Designing a minibinder against a nuclear transport factor 2 family protein

The target is a nuclear transport factor 2 family protein from Methylosinus.

Target sequence: MRDIVPIVEGLAKALDRDDFDAASCFLSEDCVYDTGGDVVTGRIAIIDSYRAASAWAHATFDEVVYESEIDRADVSDTSVAVIYTDRIRKGERWHTHKCRQTVDVDRRSGKVVAIAHGDFEGEAERLNAFFAACGVVRRARPES

Starting binder sequence: MLSEKEKEALKKFVDKFAEKEGLTEGEKVALLYVYISRAKDGLIDIADVESKESSSNDTQYKILKERYRNFLFNKKLR

Computed backbone of the complex, before any changes:
């Protein structure tokens, strides 16, 4: 039986370095990404979502540093949680944001089949406050 | 590999979309990166992007909104 932790760590580290070609190789074609606000289906669309988020961050902030670590307290035969730490700067203001994603792997293929985003309590609010302090515009959903 | 002419056509299209939708500079850059990646993979017909009088412009705007709405309206750094 395949150990899935290296698979999930490989995906997370590829995302940390903006290596979306490498990240893509970890995903099944039919992978599903629950972003917490929407569901993205398919390898290509999921990589587009990560690519767009990183490109936006780098275009908006003066410095962006991505890090990740496996949440060793939340590992099963088919699921691994990752804690992502994102450090951003605009001018003299720094912010550290943490989030958590649960990654499901098909042990037979060794491919990621599902990703679920989870915010730590209060982190989304603090991130939005940092955006506001930096003059970053938050876009409203067009269908609400 | 996209030519410089093709990249410029994509940039012009994304600029028009960004102006129409009121995108920030960061949102525009993010969208351009995704569009370039999709075009390199043959997932976007550049002839449709270059069309001046095509109803496909409305279709491309709808597709663009659907495919990238989570990024545009969800404030994740990843």
């Amino acid at each position: 039986m395949r150990d899935i932790v290296p698979i999930v760590e490989g995906l997370a580290k590829a995302l940390d370095r903006d290596d979306f070609d490498a990240a893509s190789c970890f995903l099944s074609e039919d992978c599903v990404y629950d972003t917490g606000g929407d569901v993205v289906t398919g390898r290509i669309a999921i990589i587009d979502s990560y690519r767009a988020a990183s490109a936006w961050a780098h275009a908006t902030f003066d410095e962006v540093v991505y890090e990740s670590e496996i949440d060793r307290a939340d590992v099963s035969d088919t699921s691994v949680a990752v804690i992502y730490t994102d450090r951003i700067r605009k001018g003299e203001r720094w912010h550290t944001h943490k989030c958590r994603q649960t990654v499901d792997v098909d042990r037979r293929s060794g491919k990621v089949v599902a990703i679920a985003h989870g915010d730590f309590e209060g982190e989304a609010e603090r991130l939005n406050a940092f955006f506001a302090a930096c003059g970053v515009v938050r876009r409203a959903r067009p269908e609400s | 590999m996209l030519s410089e002419k093709e990249k410029e056509a994509l940039k012009k299209f994304v600029d028009k979309f960004a102006e129409k939708e009121g995108l920030t500079e960061g949102e525009k850059v993010a969208l351009l990166y995704v569009y370039i990646s999709r075009a390199k993979d043959g997932l976007i017909d550049i002839a449709d992007v270059e069309s001046k009088e095509s109803s496909s412009n409305d279709t491309q705007y709808k597709i663009l909104k659907e495919r990238y709405r989570n990024f545009l309206f969800n404030k994740k750094l990843r």

Every structure and binding outcome here is a computational prediction, not a measurement.

1. Problem: Binder Glu27, in helix 2, forms a salt bridge with target Arg139. Does the E27Q candidate hold the target more tightly? Solution: Seemingly not; its predicted grip stays similar, and the starting design remains the running best. Gln27 only grazes target Trp56 and Arg139, suggesting that the salt bridge adds little.

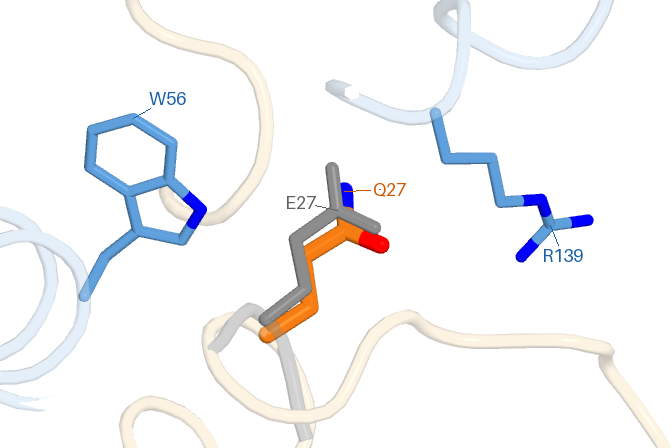
E27Q beside target Trp56 and Arg139, with the old side chain gray, the new one orange and target residues blue. Throughout, dashed lines are the polar contacts of just the one model drawn; the discussion ignores those that don't recur across predictions.

2. Problem: Binder Val34, in helix 2, rests against target Asp48 and Ala52. After V34H, does the binder bind more or less avidly? Solution: Far less avidly, the prediction suggests. No reliable pose emerges, perhaps because a larger, polar ring cannot fit where valine sits.

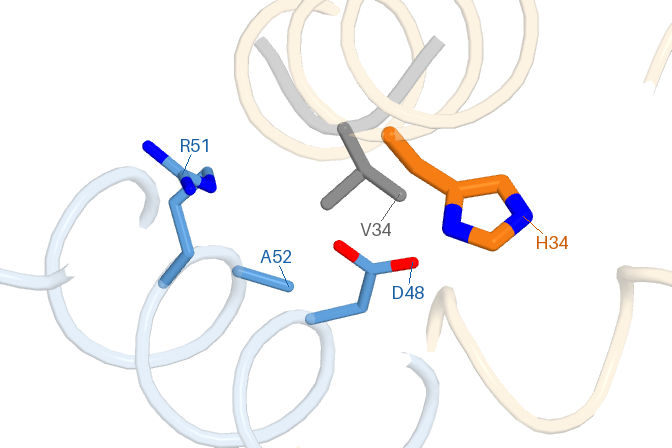
V34H beside target Asp48, Arg51 and Ala52.

3. Problem: Binder Val29, in helix 2, contacts target Ala59. Can you tell whether V29W damages the interface? Solution: Yes, predicted binding suffers. Trp29 still meets target Ala59, so its bulk finds no new partner, though the contacts do not explain the loss.

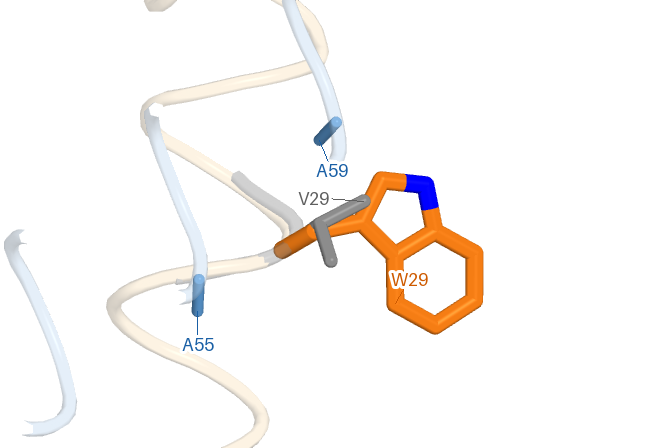
V29W near target Ala55 and Ala59.

4. Problem: The binder's terminal Arg78 forms salt bridges with target Asp16 and Asp86, lies against Tyr50, Tyr66 and Tyr84, and hydrogen-bonds to the Glu67 backbone. Does the R78P candidate hold on more tightly? Solution: Seemingly not; its modelled grip loosens. Its placement is uncertain, and proline probably lacks the reach and charge this acidic, aromatic pocket needs.

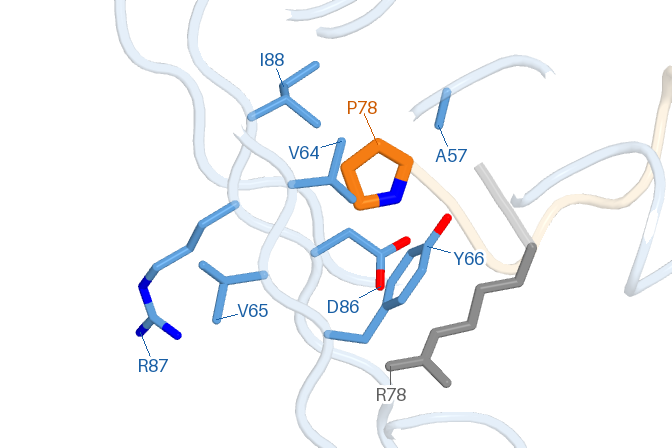
R78P laid onto the earlier pose, near target Tyr66, Asp86 and Ile88.

5. Problem: Binder Glu27 pairs with target Arg139, while Lys75, in the binder's tail loop, contacts target Arg138. After E27V and K75P, is binding more or less avid? Solution: More avid, by prediction, and this becomes the running best. Val27 brushes target Trp56 and Arg138; Pro75 nestles against both and hydrogen-bonds through its backbone to Arg138. Nonpolar side chains may suit this patch, and proline may stiffen the tail, but this candidate cannot separate the two replacements.

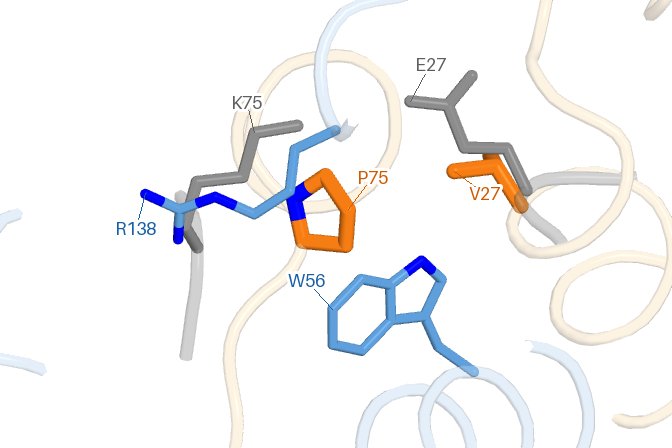
E27V and K75P near target Trp56 and Arg138, with the old binder laid onto the new pose.

6. Problem: Binder Leu72, in helix 4, has no lasting target contact. Does L72F damage the interface? Solution: Yes, computed binding suffers greatly. Phe72 skims target Arg138 and Arg139. Binder Pro75 loses its hydrogen bond to target Arg138, while binder Leu77 gains one to target Tyr66, so the ring may disturb how the tail sits.

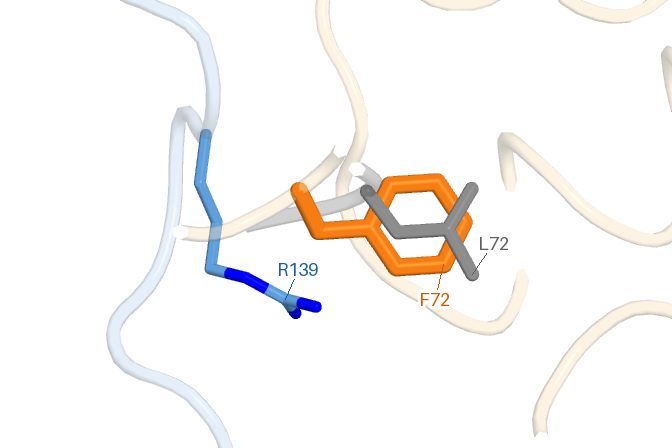
L72F near target Arg139.

7. Problem: Binder Gly26, in helix 2, lightly touches target Trp56, Ala59 and Thr60. Does G26I tighten the binder's hold? Solution: Seemingly not; its predicted grip loosens sharply. No dependable pose results, and branched isoleucine may be too bulky for the gap.

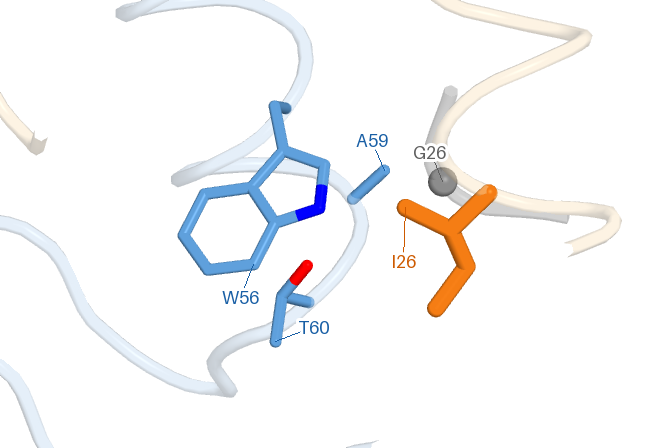
G26I beside target Trp56, Ala59 and Thr60.

8. Problem: Binder Asn70, in helix 4, hydrogen-bonds to target Asp38, and the binder's tail residue Leu77 contacts target Asp86, Ile88, His97 and Leu127. After N70L and L77V, is binding more or less avid? Solution: Less avid, as modelled. Leu70 loses that hydrogen bond. Val77 meets target Phe131 and bonds through its backbone to Tyr66, but leaves His97 and Leu127. Either the lost polar group or the shorter reach could be responsible.

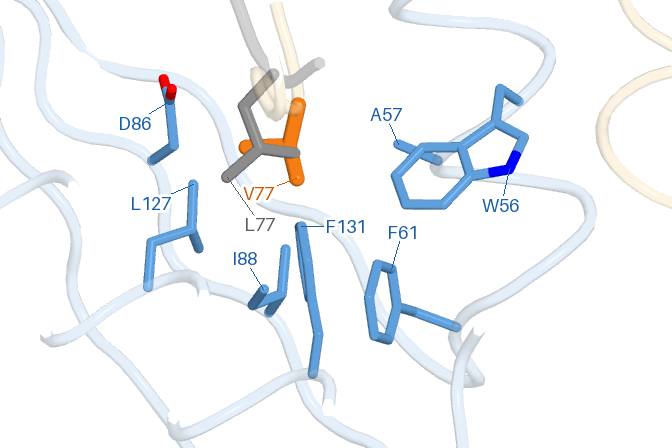
L77V among target Asp86, Ile88, Leu127 and Phe131.

9. Problem: Binder Pro75 rests on target Trp56 and Arg138, and binder Leu77 fills the site around target Ile88 and Leu127. Can you tell whether P75I with L77M damages the interface? Solution: Yes, predicted binding suffers badly. The binder cannot be placed reliably. Both replacements add flexibility, which may unsettle the tail, though neither is tested alone.

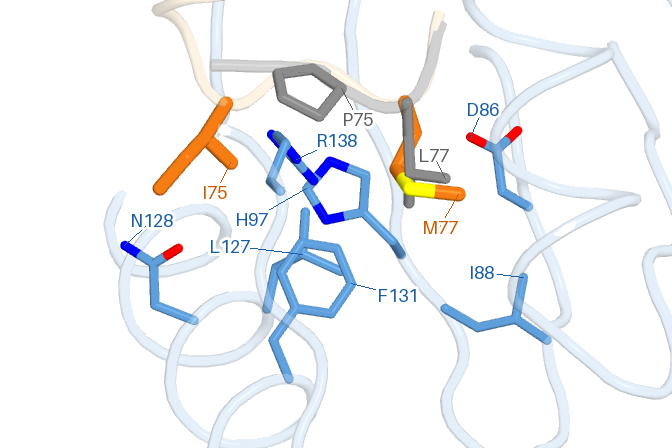
P75I and L77M near target Ile88, His97, Leu127 and Arg138.

10. Problem: Binder Gly26 still scarcely reaches target Trp56, Ala59 and Thr60. Does the G26P candidate hold on more tightly? Solution: Seemingly yes; its predicted grip tightens, making it the running best. Pro26 sits snugly against all three. Its compact ring probably fills a space that cannot take isoleucine, and may steady the start of helix 2.

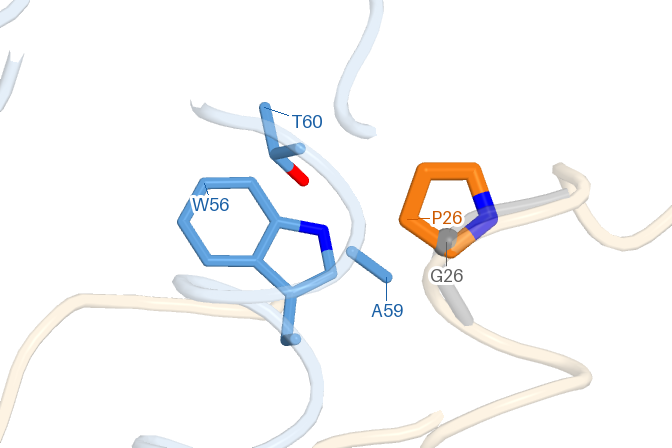
G26P beside target Trp56, Ala59 and Thr60.

11. Problem: Binder Phe73, in helix 4, lies against target Glu143. After F73V, does the binder bind more or less avidly? Solution: Less avidly, according to the computation. Val73 only grazes target Arg138 and Arg139. New hydrogen bonds elsewhere apparently cannot make up for losing the broad aromatic surface.

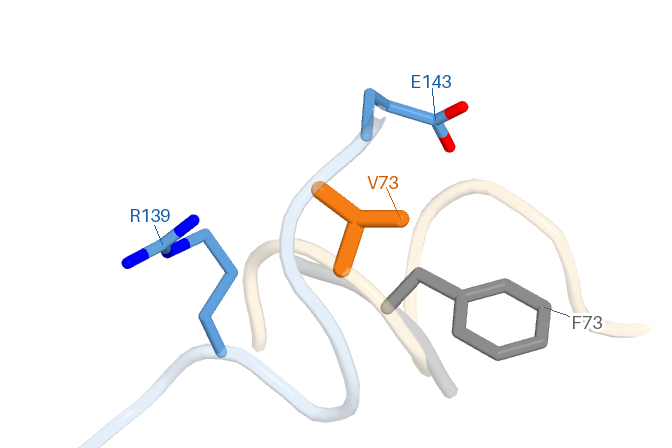
F73V near target Arg139 and Glu143.

12. Problem: Binder Gly22, in a loop, brushes target Ala140, while binder Arg69, in helix 4, has no steady target partner. Does G22S with R69Q damage the interface? Solution: Yes, binding is expected to suffer. Ser22 gains a hydrogen bond to target Arg141, Gln69 stays unengaged, and binder Tyr68 leaves target Asp48. The loop may need glycine's freedom, but the cause is unresolved.

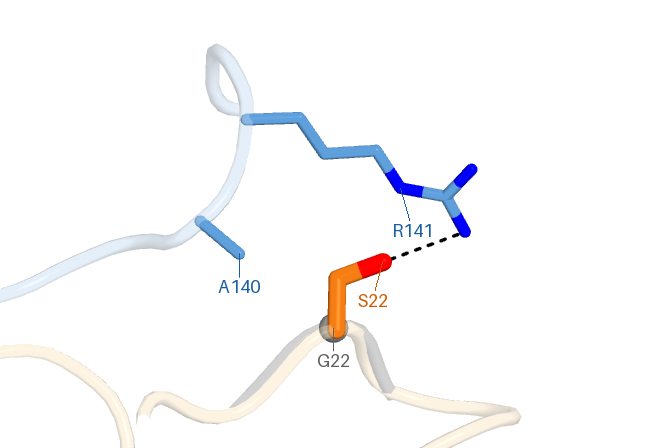
G22S beside target Ala140 and Arg141.

13. Problem: In helix 2, binder Val27 skims target Trp56 and Arg138, and binder Ala30 presses against target Ala52, Ala55 and Trp56. Do V27W and A30Y together tighten the hold? Solution: Seemingly not; the modelled grip loosens greatly. There is no trustworthy pose, plausibly because one or both large rings crowd the closely apposed helices.

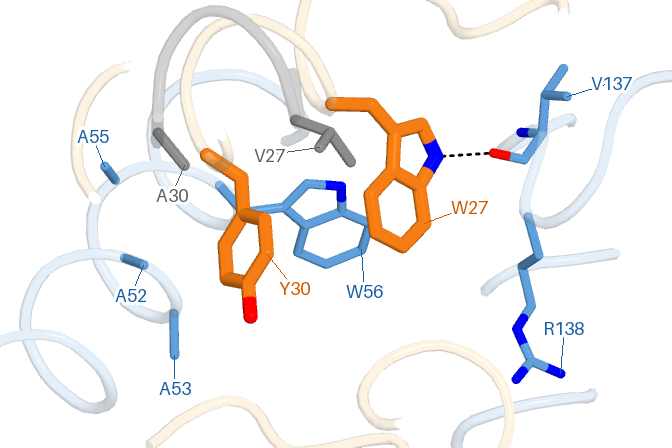
V27W and A30Y near target Ala52, Ala55, Trp56 and Arg138.

14. Problem: Binder Phe73 contacts target Glu143, and binder Arg78 bridges target Asp16 and Asp86. After F73S and R78K, is binding more or less avid? Solution: Much less avid, by prediction. Ser73 hardly reaches target Arg139. Lys78 keeps the salt bridge to target Asp86 but loses Asp16, Tyr66 and Glu67. Lysine seems unable to reproduce arginine's network, although losing the binder's ring may also matter.

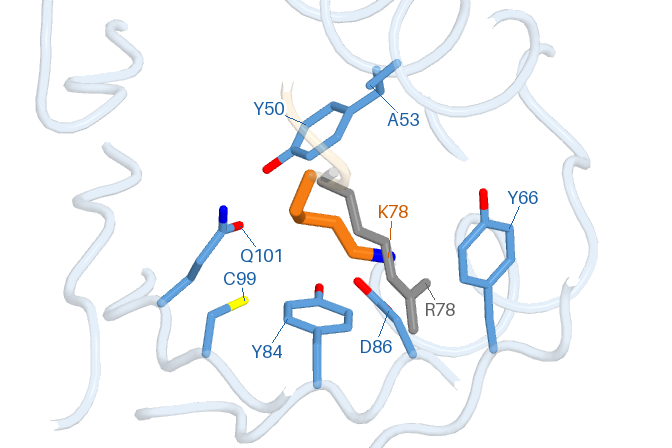
R78K among target Tyr50, Tyr66, Tyr84 and Asp86.

15. Problem: Binder Val27 makes only glancing contact with target Trp56 and Arg138. Can you tell whether the reversion V27E damages the interface? Solution: Yes, computed binding suffers severely. The salt bridge to target Arg139 returns, but the pose shifts and binder Pro75 leaves target Trp56 and Arg138. Valine probably helps by permitting that arrangement of the tail.

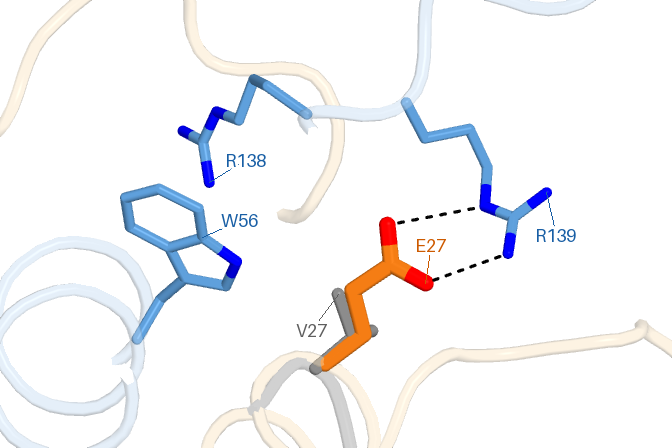
V27E near target Trp56, Arg138 and Arg139.

16. Problem: Binder Tyr33, in helix 2, leans on target Ala55. Does the Y33A candidate hold on more tightly? Solution: Seemingly yes; predicted binding improves, and it becomes the running best. Ala33 just brushes target Arg51 and Ala55, while binder Asn70 regains its hydrogen bond to target Asp38. Removing bulk may let the helix settle more comfortably.

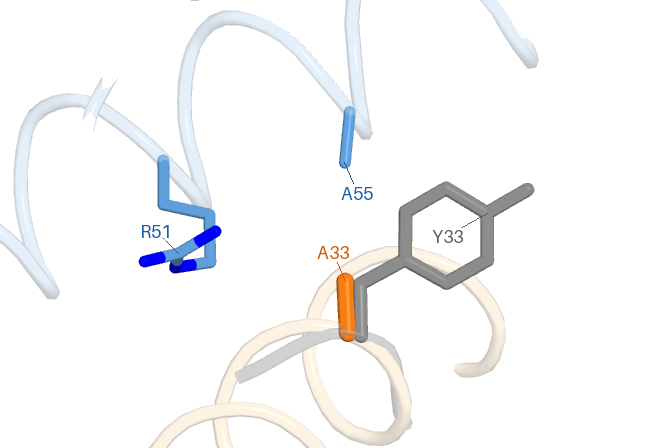
Y33A beside target Arg51 and Ala55.

17. Problem: Binder Leu72 still lacks a steady target contact. After L72F, now alongside Pro26 and Ala33, does the binder bind more or less avidly? Solution: Far less avidly, the prediction again suggests. Phe72 finds no lasting partner, binder Arg78 loses contact with target Tyr50, and binder Arg69 nears the like-charged target Arg141. The harm is probably indirect.

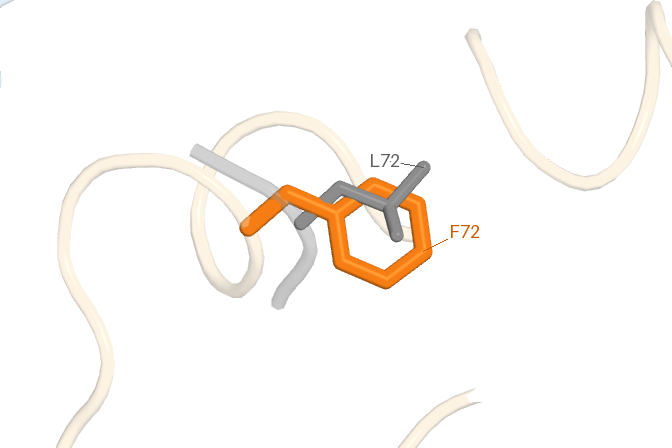
L72F, with no target residue close enough to be drawn.

The best design overall is candidate 16, which carries G26P, E27V, Y33A and K75P. It has a confidently modelled interface and is predicted to bind far better than the starting design.

Final binder sequence: MLSEKEKEALKKFVDKFAEKEGLTEPVKVALLAVYISRAKDGLIDIADVESKESSSNDTQYKILKERYRNFLFNPKLR

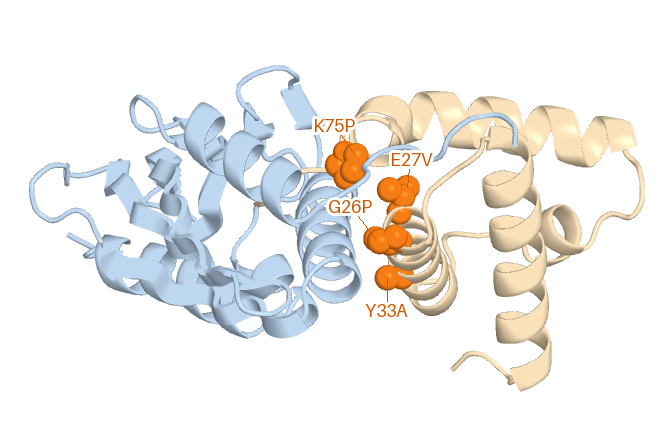
The final complex, with the target pale blue, the binder pale orange and the side chains changed by G26P, E27V, Y33A and K75P as orange spheres.

The predictions favor compact side chains where binder helix 2 meets the target helix spanning Asp48 to Thr60: proline at 26, valine at 27, 29 and 34, and alanine at 30 and 33. Polar contacts flank this face, with binder Ser37, Arg38 and Asn70 meeting target Arg51, Asp48 and Asp38 respectively, though none is tested alone.

Toward the binder's C terminus, they favor keeping Leu72 and aromatic Phe73, with rigid Pro75 against target Trp56 and Arg138. They also appear to favor the reach of binder Leu77 to target His97 and Leu127, and binder Arg78 in the tyrosine-lined pocket, pairing with both target Asp16 and Asp86.

The predictions argue against bulky replacements on the binder's helix 2 face, phenylalanine at 72, and shorter side chains at 73 or 78. With the prolines in place, they also disfavor glutamate at 27, whose salt bridge comes with a loss of tail packing.